# Designing a minibinder for the S23 ribosomal protein

The target is the bacterial S23 ribosomal protein.

Target sequence: MRSHRQLTVWQRAIELAFAIYDLTKHFPPDEHFGLTSQLRRAAVSIPSNIAEGQSRDTRGEFRHFLGISRGSLAELQTQLVLAKGLHLGDPTAIDNCESLATEVTLMLIALQNSLPKQ

Starting binder sequence: SEELRRKSAEALEKKRAVVKKLREHGHGKVADEVEAAVEGAVAAGNLSVIEQRIYIMDQLLKAPPDFLESKAEFFVALFS

Predicted structure:
Amino acid sequence: MRSHRQLTVWQRAIELAFAIYDLTKHFPPDEHFGLTSQLRRAAVSIPSNIAEGQSRDTRGEFRHFLGISRGSLAELQTQLVLAKGLHLGDPTAIDNCESLATEVTLMLIALQNSLPKQ
Amino acid sequence: SEELRRKSAEALEKKRAVVKKLREHGHGKVADEVEAAVEGAVAAGNLSVIEQRIYIMDQLLKAPPDFLESKAEFFVALFS
Repeated sequence: MRSHRQLTVWQRAIELAFAIYDLTKHFPPDEHFGLTSQLRRAAVSIPSNIAEGQSRDTRGEFRHFLGISRGSLAELQTQLVLAKGLHLGDPTAIDNCESLATEVTLMLIALQNSLPKQ
Repeated sequence: SEELRRKSAEALEKKRAVVKKLREHGHGKVADEVEAAVEGAVAAGNLSVIEQRIYIMDQLLKAPPDFLESKAEFFVALFS
């Protein structure tokens, strides 16, 4: 049975990924194999690893997959800084994506801290 | 199980609505991909996987037309 916290972080990660897909829809075609694909790959990885961790048998495994999601978040945040510096996409949408990424990061940290350390 | 059967039926009903919305807005290719991803999940019989697809299909049904295609592309990327 999934806890409310686990469901909430997964749902917020989905919202972040939607925002990334919406943002990158308007990136120029030159970025199709550049920042568009990189941002989208990181955005999909975050909820994928939360869900993978939730399906595992041990809390140590769950913590591990949450760590992978946090790594993907750090990658995505760096890529958003690059997109902003290159003036790609709507700047208001980039700011919204940055806020969502920070929120999901804080939720993942809280969830990891709620799990026993072995 | 009873819950698996119920959620499978719900997923298939929502699939039909999402696919119809996508085709009505000219997104037939991604509609086909969404259809395949949902049918694959139902065939595999994994309850949590089916529930995840239901959640995201609900968001697609609420999506404004301008971003419907990009949200559907995410669905396909997540579940393919």

All structures here are computer models, and every effect on binding is predicted from those models rather than measured.

## Around target F18, D22 and K25

Q: Binder Q59, in helix 3, rests against target F18, and binder F67, in helix 4, lies against target D22. What does Q59W+F67Q do?

A: Predicted binding is greatly reduced, so the starting design remains the current lead. W59 reaches target I14 and E15 as well as F18, while Q67 only grazes D22. The wider reach of tryptophan brings no net benefit, though either substitution could be responsible for the loss.

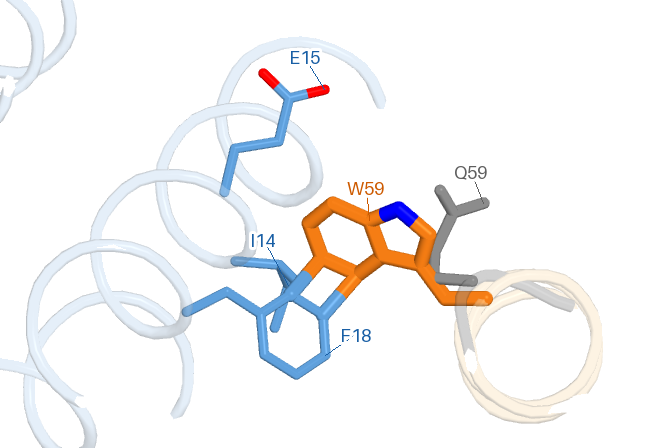
Q59W beside target I14, E15 and F18, with the old side chain in gray, the new one in orange and target residues in blue. Throughout, dashed lines are the polar contacts of just the one model drawn; the discussion ignores those that don't recur across predictions.

Q: Binder S70 touches target Y21 and K25 and hydrogen-bonds to D22. Binder K71 lies against target F18 and forms a salt bridge with D22. How does S70V+K71Y fare?

A: The pair is predicted to impair binding severely and is dropped. The binder cannot be placed reliably on the target. Removing both a hydroxyl and a positive charge may leave target D22 poorly partnered.

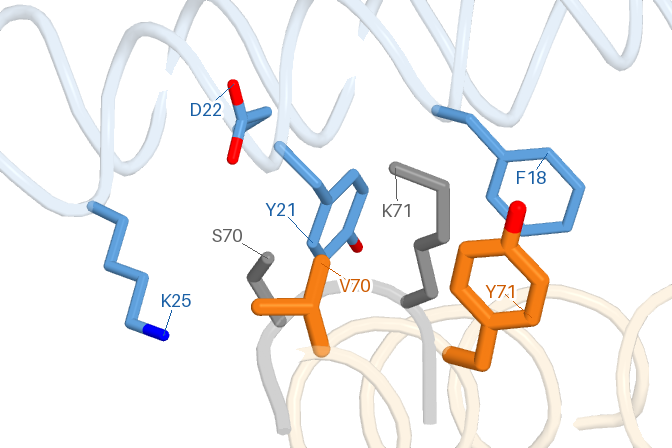
S70V+K71Y with target F18, Y21, D22 and K25.

Q: What if binder K71, with its contacts to target F18 and D22, is changed alone, as K71R?

A: Predicted binding is greatly improved, and this design becomes the current lead. R71 keeps both the F18 contact and the salt bridge, while binder S70 loses its hydrogen bond to D22. The contacts alone do not explain the gain, but arginine's flat, charged tip may be better suited to lying between an aromatic ring and a carboxylate.

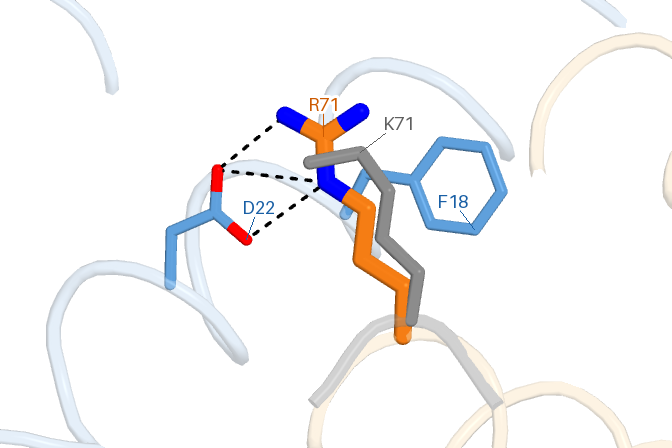
K71R with target F18 and D22.

Q: In the current lead, binder D66 only brushes target K25. What comes of lengthening it with D66E?

A: Predicted binding is essentially unchanged, and D66 stays. Glutamate carries the same charge and makes the same marginal contact.

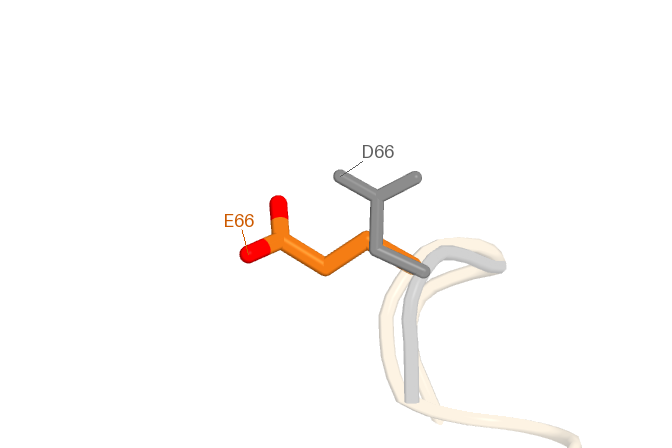
D66E, with no target residue near enough to draw.

## Helices behind the interface and the edge near target K25

Q: Binder K20, in helix 1, and G40, in helix 2, have no lasting contact with the target. What is the effect of K20A+G40A?

A: Predicted binding is sharply reduced, and neither substitution is kept. No dependable bound arrangement emerges. One or both changes may disturb how the binder's own helices fit together.

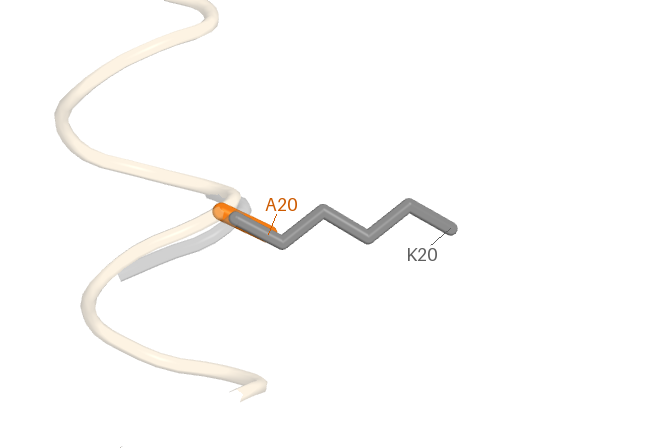
K20A laid onto the earlier design's pose, with no target residue near enough to draw.

Q: Binder V34, in helix 2, makes no consistent target contact, while binder F67 now touches target D22 and K25. How does V34I+F67T compare with the current lead?

A: It is predicted to impair binding greatly and is set aside. The modelled complex is too uncertain to show new contacts. Isoleucine might crowd the binder's interior, but this design cannot separate the two substitutions.

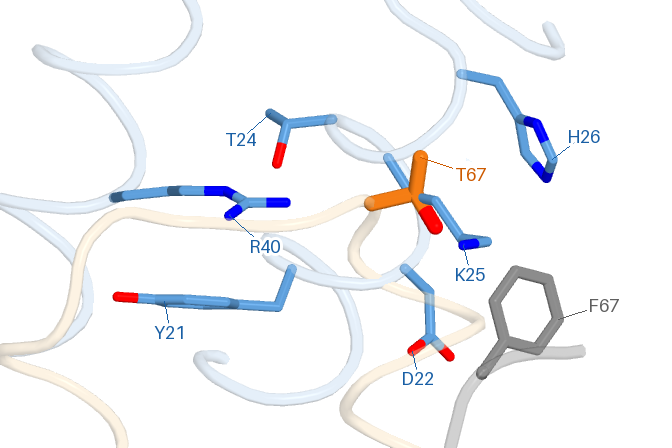
F67T laid onto the earlier design's pose, near target Y21, D22, K25 and H26.

Q: Binder A44, also in helix 2, has no regular partner on the target. What follows from A44G?

A: Predicted binding is reduced, so alanine stays. G44 has no such partner either, which suggests an indirect effect. Glycine's flexibility tends to destabilize helices and may loosen the fold.

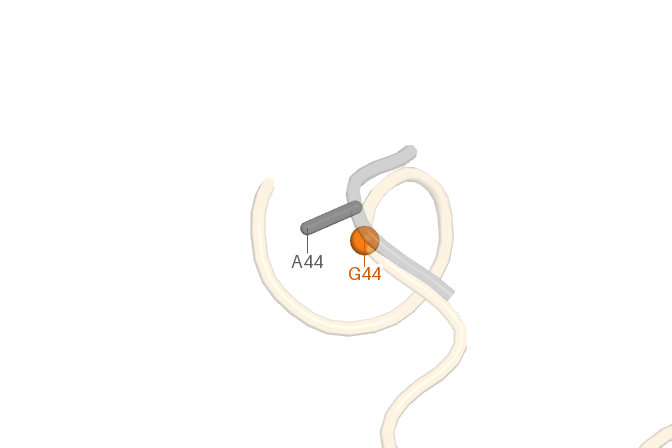
A44G, with no target residue near enough to draw.

Q: Binder R53, in helix 3, does not steadily touch the target, and binder F67 lies against target D22 and K25. What does R53Q+F67T do?

A: Predicted binding is improved, and both substitutions join K71R in the current lead. Q53 gains no lasting contact, and T67 touches only D22. A small polar residue may suit this charged edge, or R53Q may help indirectly. Because F67T is tolerated here, the earlier loss probably involves V34I, alone or in combination.

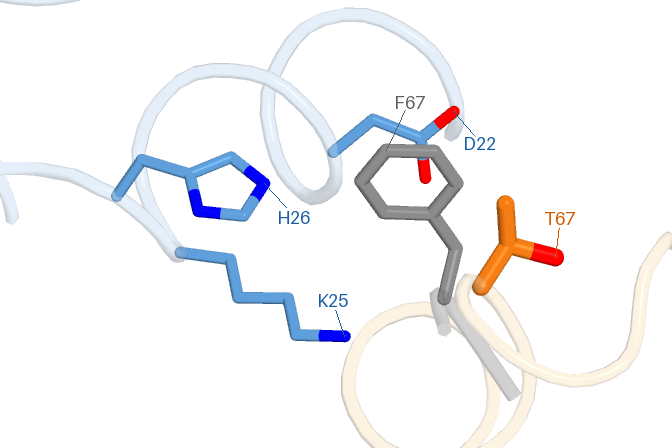
F67T with target D22, K25 and H26.

Q: Binder D66 now makes a backbone hydrogen bond with target K25, while binder R5, in helix 1, has no persistent target contact. What about R5E+D66E?

A: The design leaves predicted binding about the same and is not adopted. E5 stays out of the interface, and E66 keeps the hydrogen bond. Either acidic side chain seems to serve at position 66.

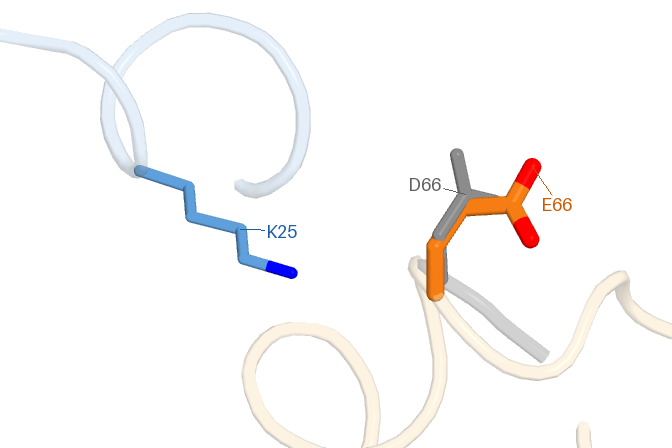
D66E with target K25.

## The face spanning target W10, F18 and S48

Q: Binder R71 touches target F18 and forms a salt bridge with D22, and binder L78, farther along helix 4, rests against target S48. How does R71N+L78N fare?

A: Predicted binding is reduced, and the current lead stands. N71 still touches F18 but has no salt bridge, N78 hydrogen-bonds to S48, and binder L60 loses a contact with target F18. The new hydrogen bond probably cannot repay the lost charge pairing and packing, though each substitution's share is unknown.

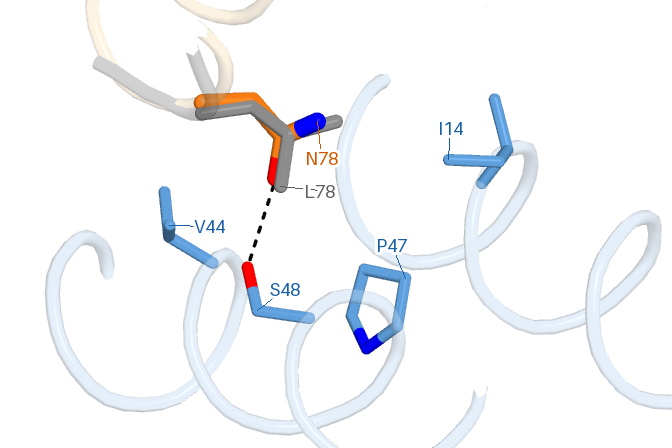
L78N with target I14, V44, P47 and S48.

Q: Binder I56, in helix 3, sits among target W10, I14 and F18. What happens when I56V trims it by one carbon?

A: There is no appreciable change in predicted binding, and I56 is retained. Valine reaches the same residues, so a slightly smaller branched side chain appears sufficient for this hydrophobic patch.

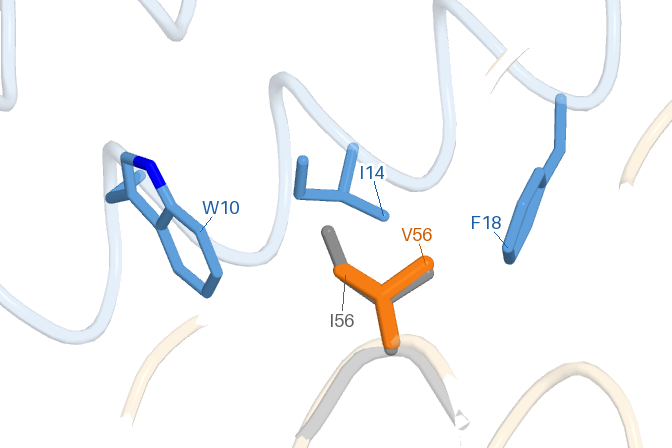
I56V with target W10, I14 and F18.

Q: Binder Q52 leans on target W10, and binder Q59 on target F18. What is the result of making both aromatic with Q52Y+Q59W?

A: Predicted binding is greatly reduced, and both glutamines stay. The binder's position on the target becomes uncertain, perhaps because the large rings keep helix 3 from seating. Both designs containing Q59W fare badly, which casts suspicion on it, but neither tests it alone.

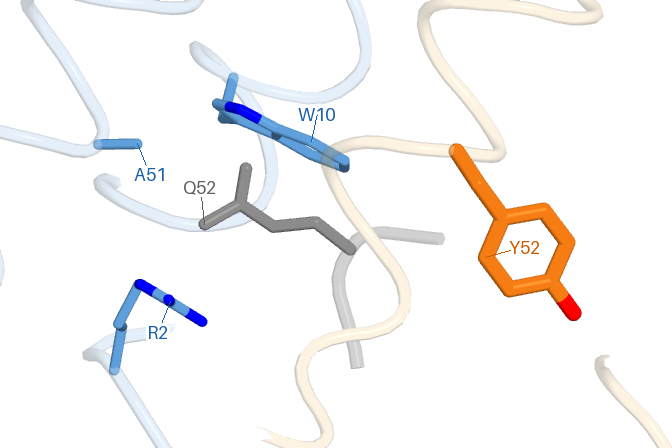
Q52Y laid onto the earlier design's pose, with target R2, W10 and A51.

Q: Binder Y55 contacts target W10 and Q11, and binder I56 contacts target W10, I14 and F18. What does Y55F+I56M do?

A: The pair is predicted to impair binding and is not carried forward. F55 keeps the tyrosine's contacts and adds I14, but M56 no longer reaches W10, and binder L60 loses touch with F18. Flexible methionine may fill the patch less snugly than a branched residue, although the missing tyrosine hydroxyl could also matter.

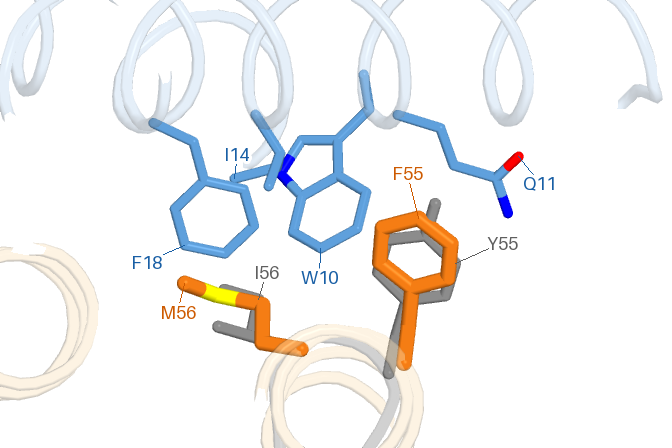
Y55F+I56M with target W10, Q11, I14 and F18.

## The rim around target Y21 and the patch around target I14

Q: Binder E73, in helix 4, lies against target Y21 and forms a salt bridge with target R40. What is the effect of E73A?

A: Predicted binding is about unchanged, and the current lead keeps E73. Alanine still touches Y21 but cannot pair with R40. That salt bridge apparently adds little, perhaps because water competes for both charges.

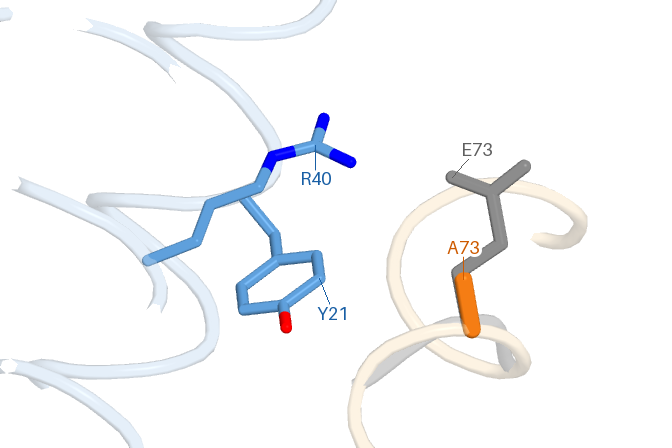
E73A with target Y21 and R40.

Q: I56Y puts a ring where the binder's isoleucine meets target W10, I14 and F18. How does this design compare?

A: Predicted binding is sharply reduced, so isoleucine remains. No well-defined complex is found. Since valine is tolerated here, the likely problem is that tyrosine is too bulky for the space, or that its hydroxyl is out of place in it.

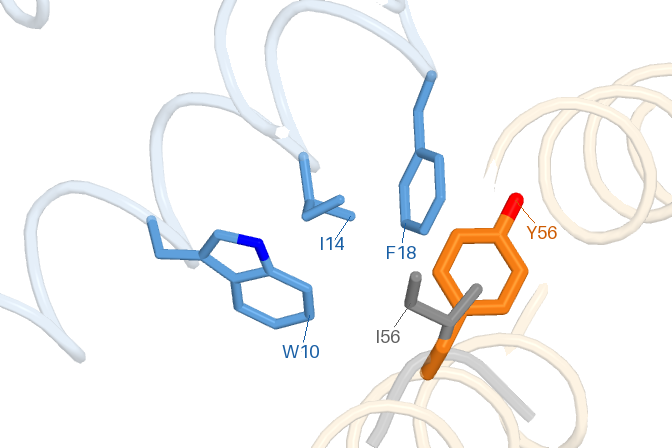
I56Y with target W10, I14 and F18.

Q: Binder T67 rests against target D22. What comes of removing its methyl group with T67S?

A: Predicted binding holds roughly level, and T67 stays. Serine only skims D22, which suggests that close packing here contributes little.

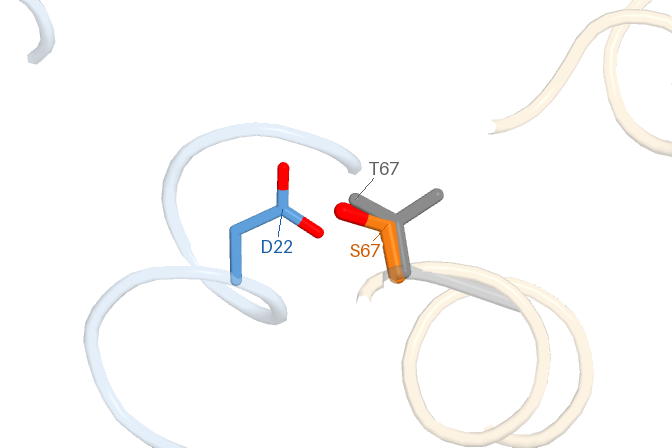
T67S with target D22.

Q: Binder S70 touches target Y21 and K25. What happens when S70E places a negative charge there?

A: Predicted binding is effectively unchanged, so the substitution is not kept. E70 preserves both contacts and adds a salt bridge with K25. The cost of restraining two flexible side chains and displacing their water may offset the attraction.

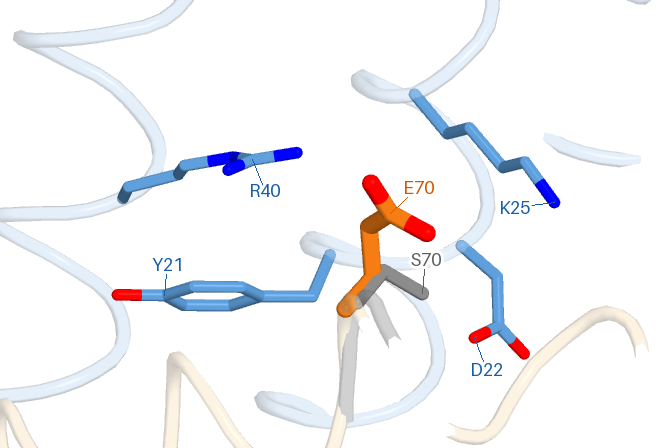
S70E with target Y21, D22, K25 and R40.

Q: Binder E73 contacts target Y21 and pairs with target R40. What does E73Y do?

A: It makes little difference to predicted binding, and E73 is retained. Y73 lacks the salt bridge and makes only glancing contact with Y21. Together with E73A, this points to a permissive position.

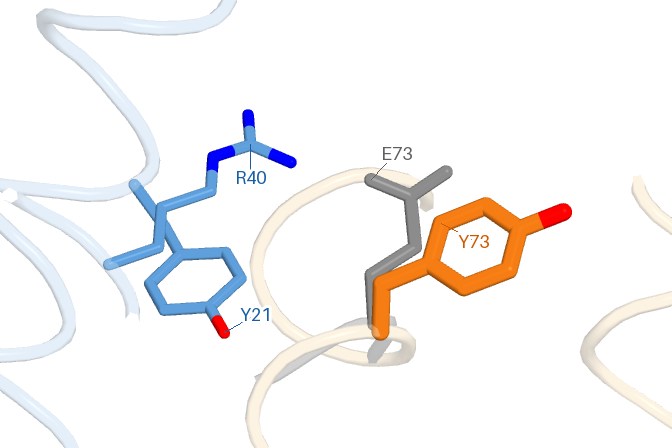
E73Y with target Y21 and R40.

Q: Binder Y55 lies against target W10 and Q11, next to binder I56 on target W10, I14 and F18. How does Y55H+I56Y fare?

A: The design is predicted to impair binding severely and is discarded. Its placement is too uncertain for contacts to be read. I56Y alone causes a large loss and could account for this one, leaving the effect of Y55H unknown.

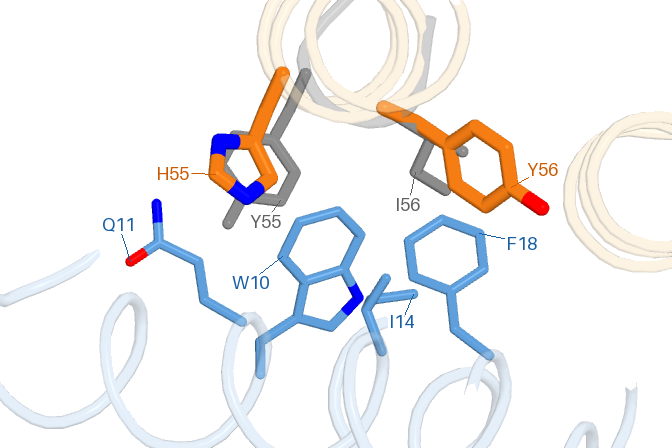
Y55H+I56Y with target W10, Q11, I14 and F18.

## The whole interface

The best design overall is R53Q+F67T+K71R. Its predicted binding is greatly improved over the start, and its interface is modelled with confidence.

Final binder sequence: SEELRRKSAEALEKKRAVVKKLREHGHGKVADEVEAAVEGAVAAGNLSVIEQQIYIMDQLLKAPPDTLESRAEFFVALFS

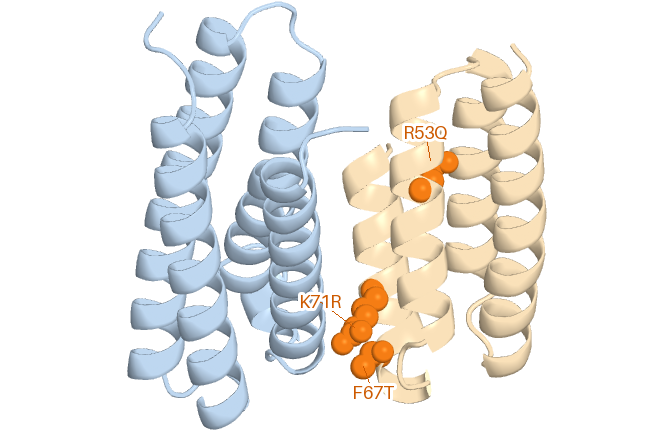
The final complex, with the target in pale blue, the binder in pale orange and the side chains of R53Q+F67T+K71R as orange spheres.

The predictions favor a binder that covers the target's W10, I14 and F18 patch and offers a positive charge to target D22. The clearest preferences are arginine at binder position 71 and a compact, branched hydrophobic residue, isoleucine or valine, at 56. Binder Q52, Y55, Q59 and L60 surround the patch, and binder L78 meets target S48. Binder F74 spans target I14, A17, F18, Y21 and V44, so it looks central, although no substitution tests it.

The rim is more forgiving in the models. Binder position 67 takes threonine or serine, and 66 takes either acidic residue. Adding a salt bridge at 70 or removing the one at 73 hardly alters predicted binding.

The predictions argue against tyrosine at binder position 56 and glycine at 44. With less certainty, because the substitutions come in pairs, they also disfavor an uncharged residue at 71, large aromatics at 52 and 59, Y55F+I56M, and the changes K20A+G40A and V34I in the supporting helices.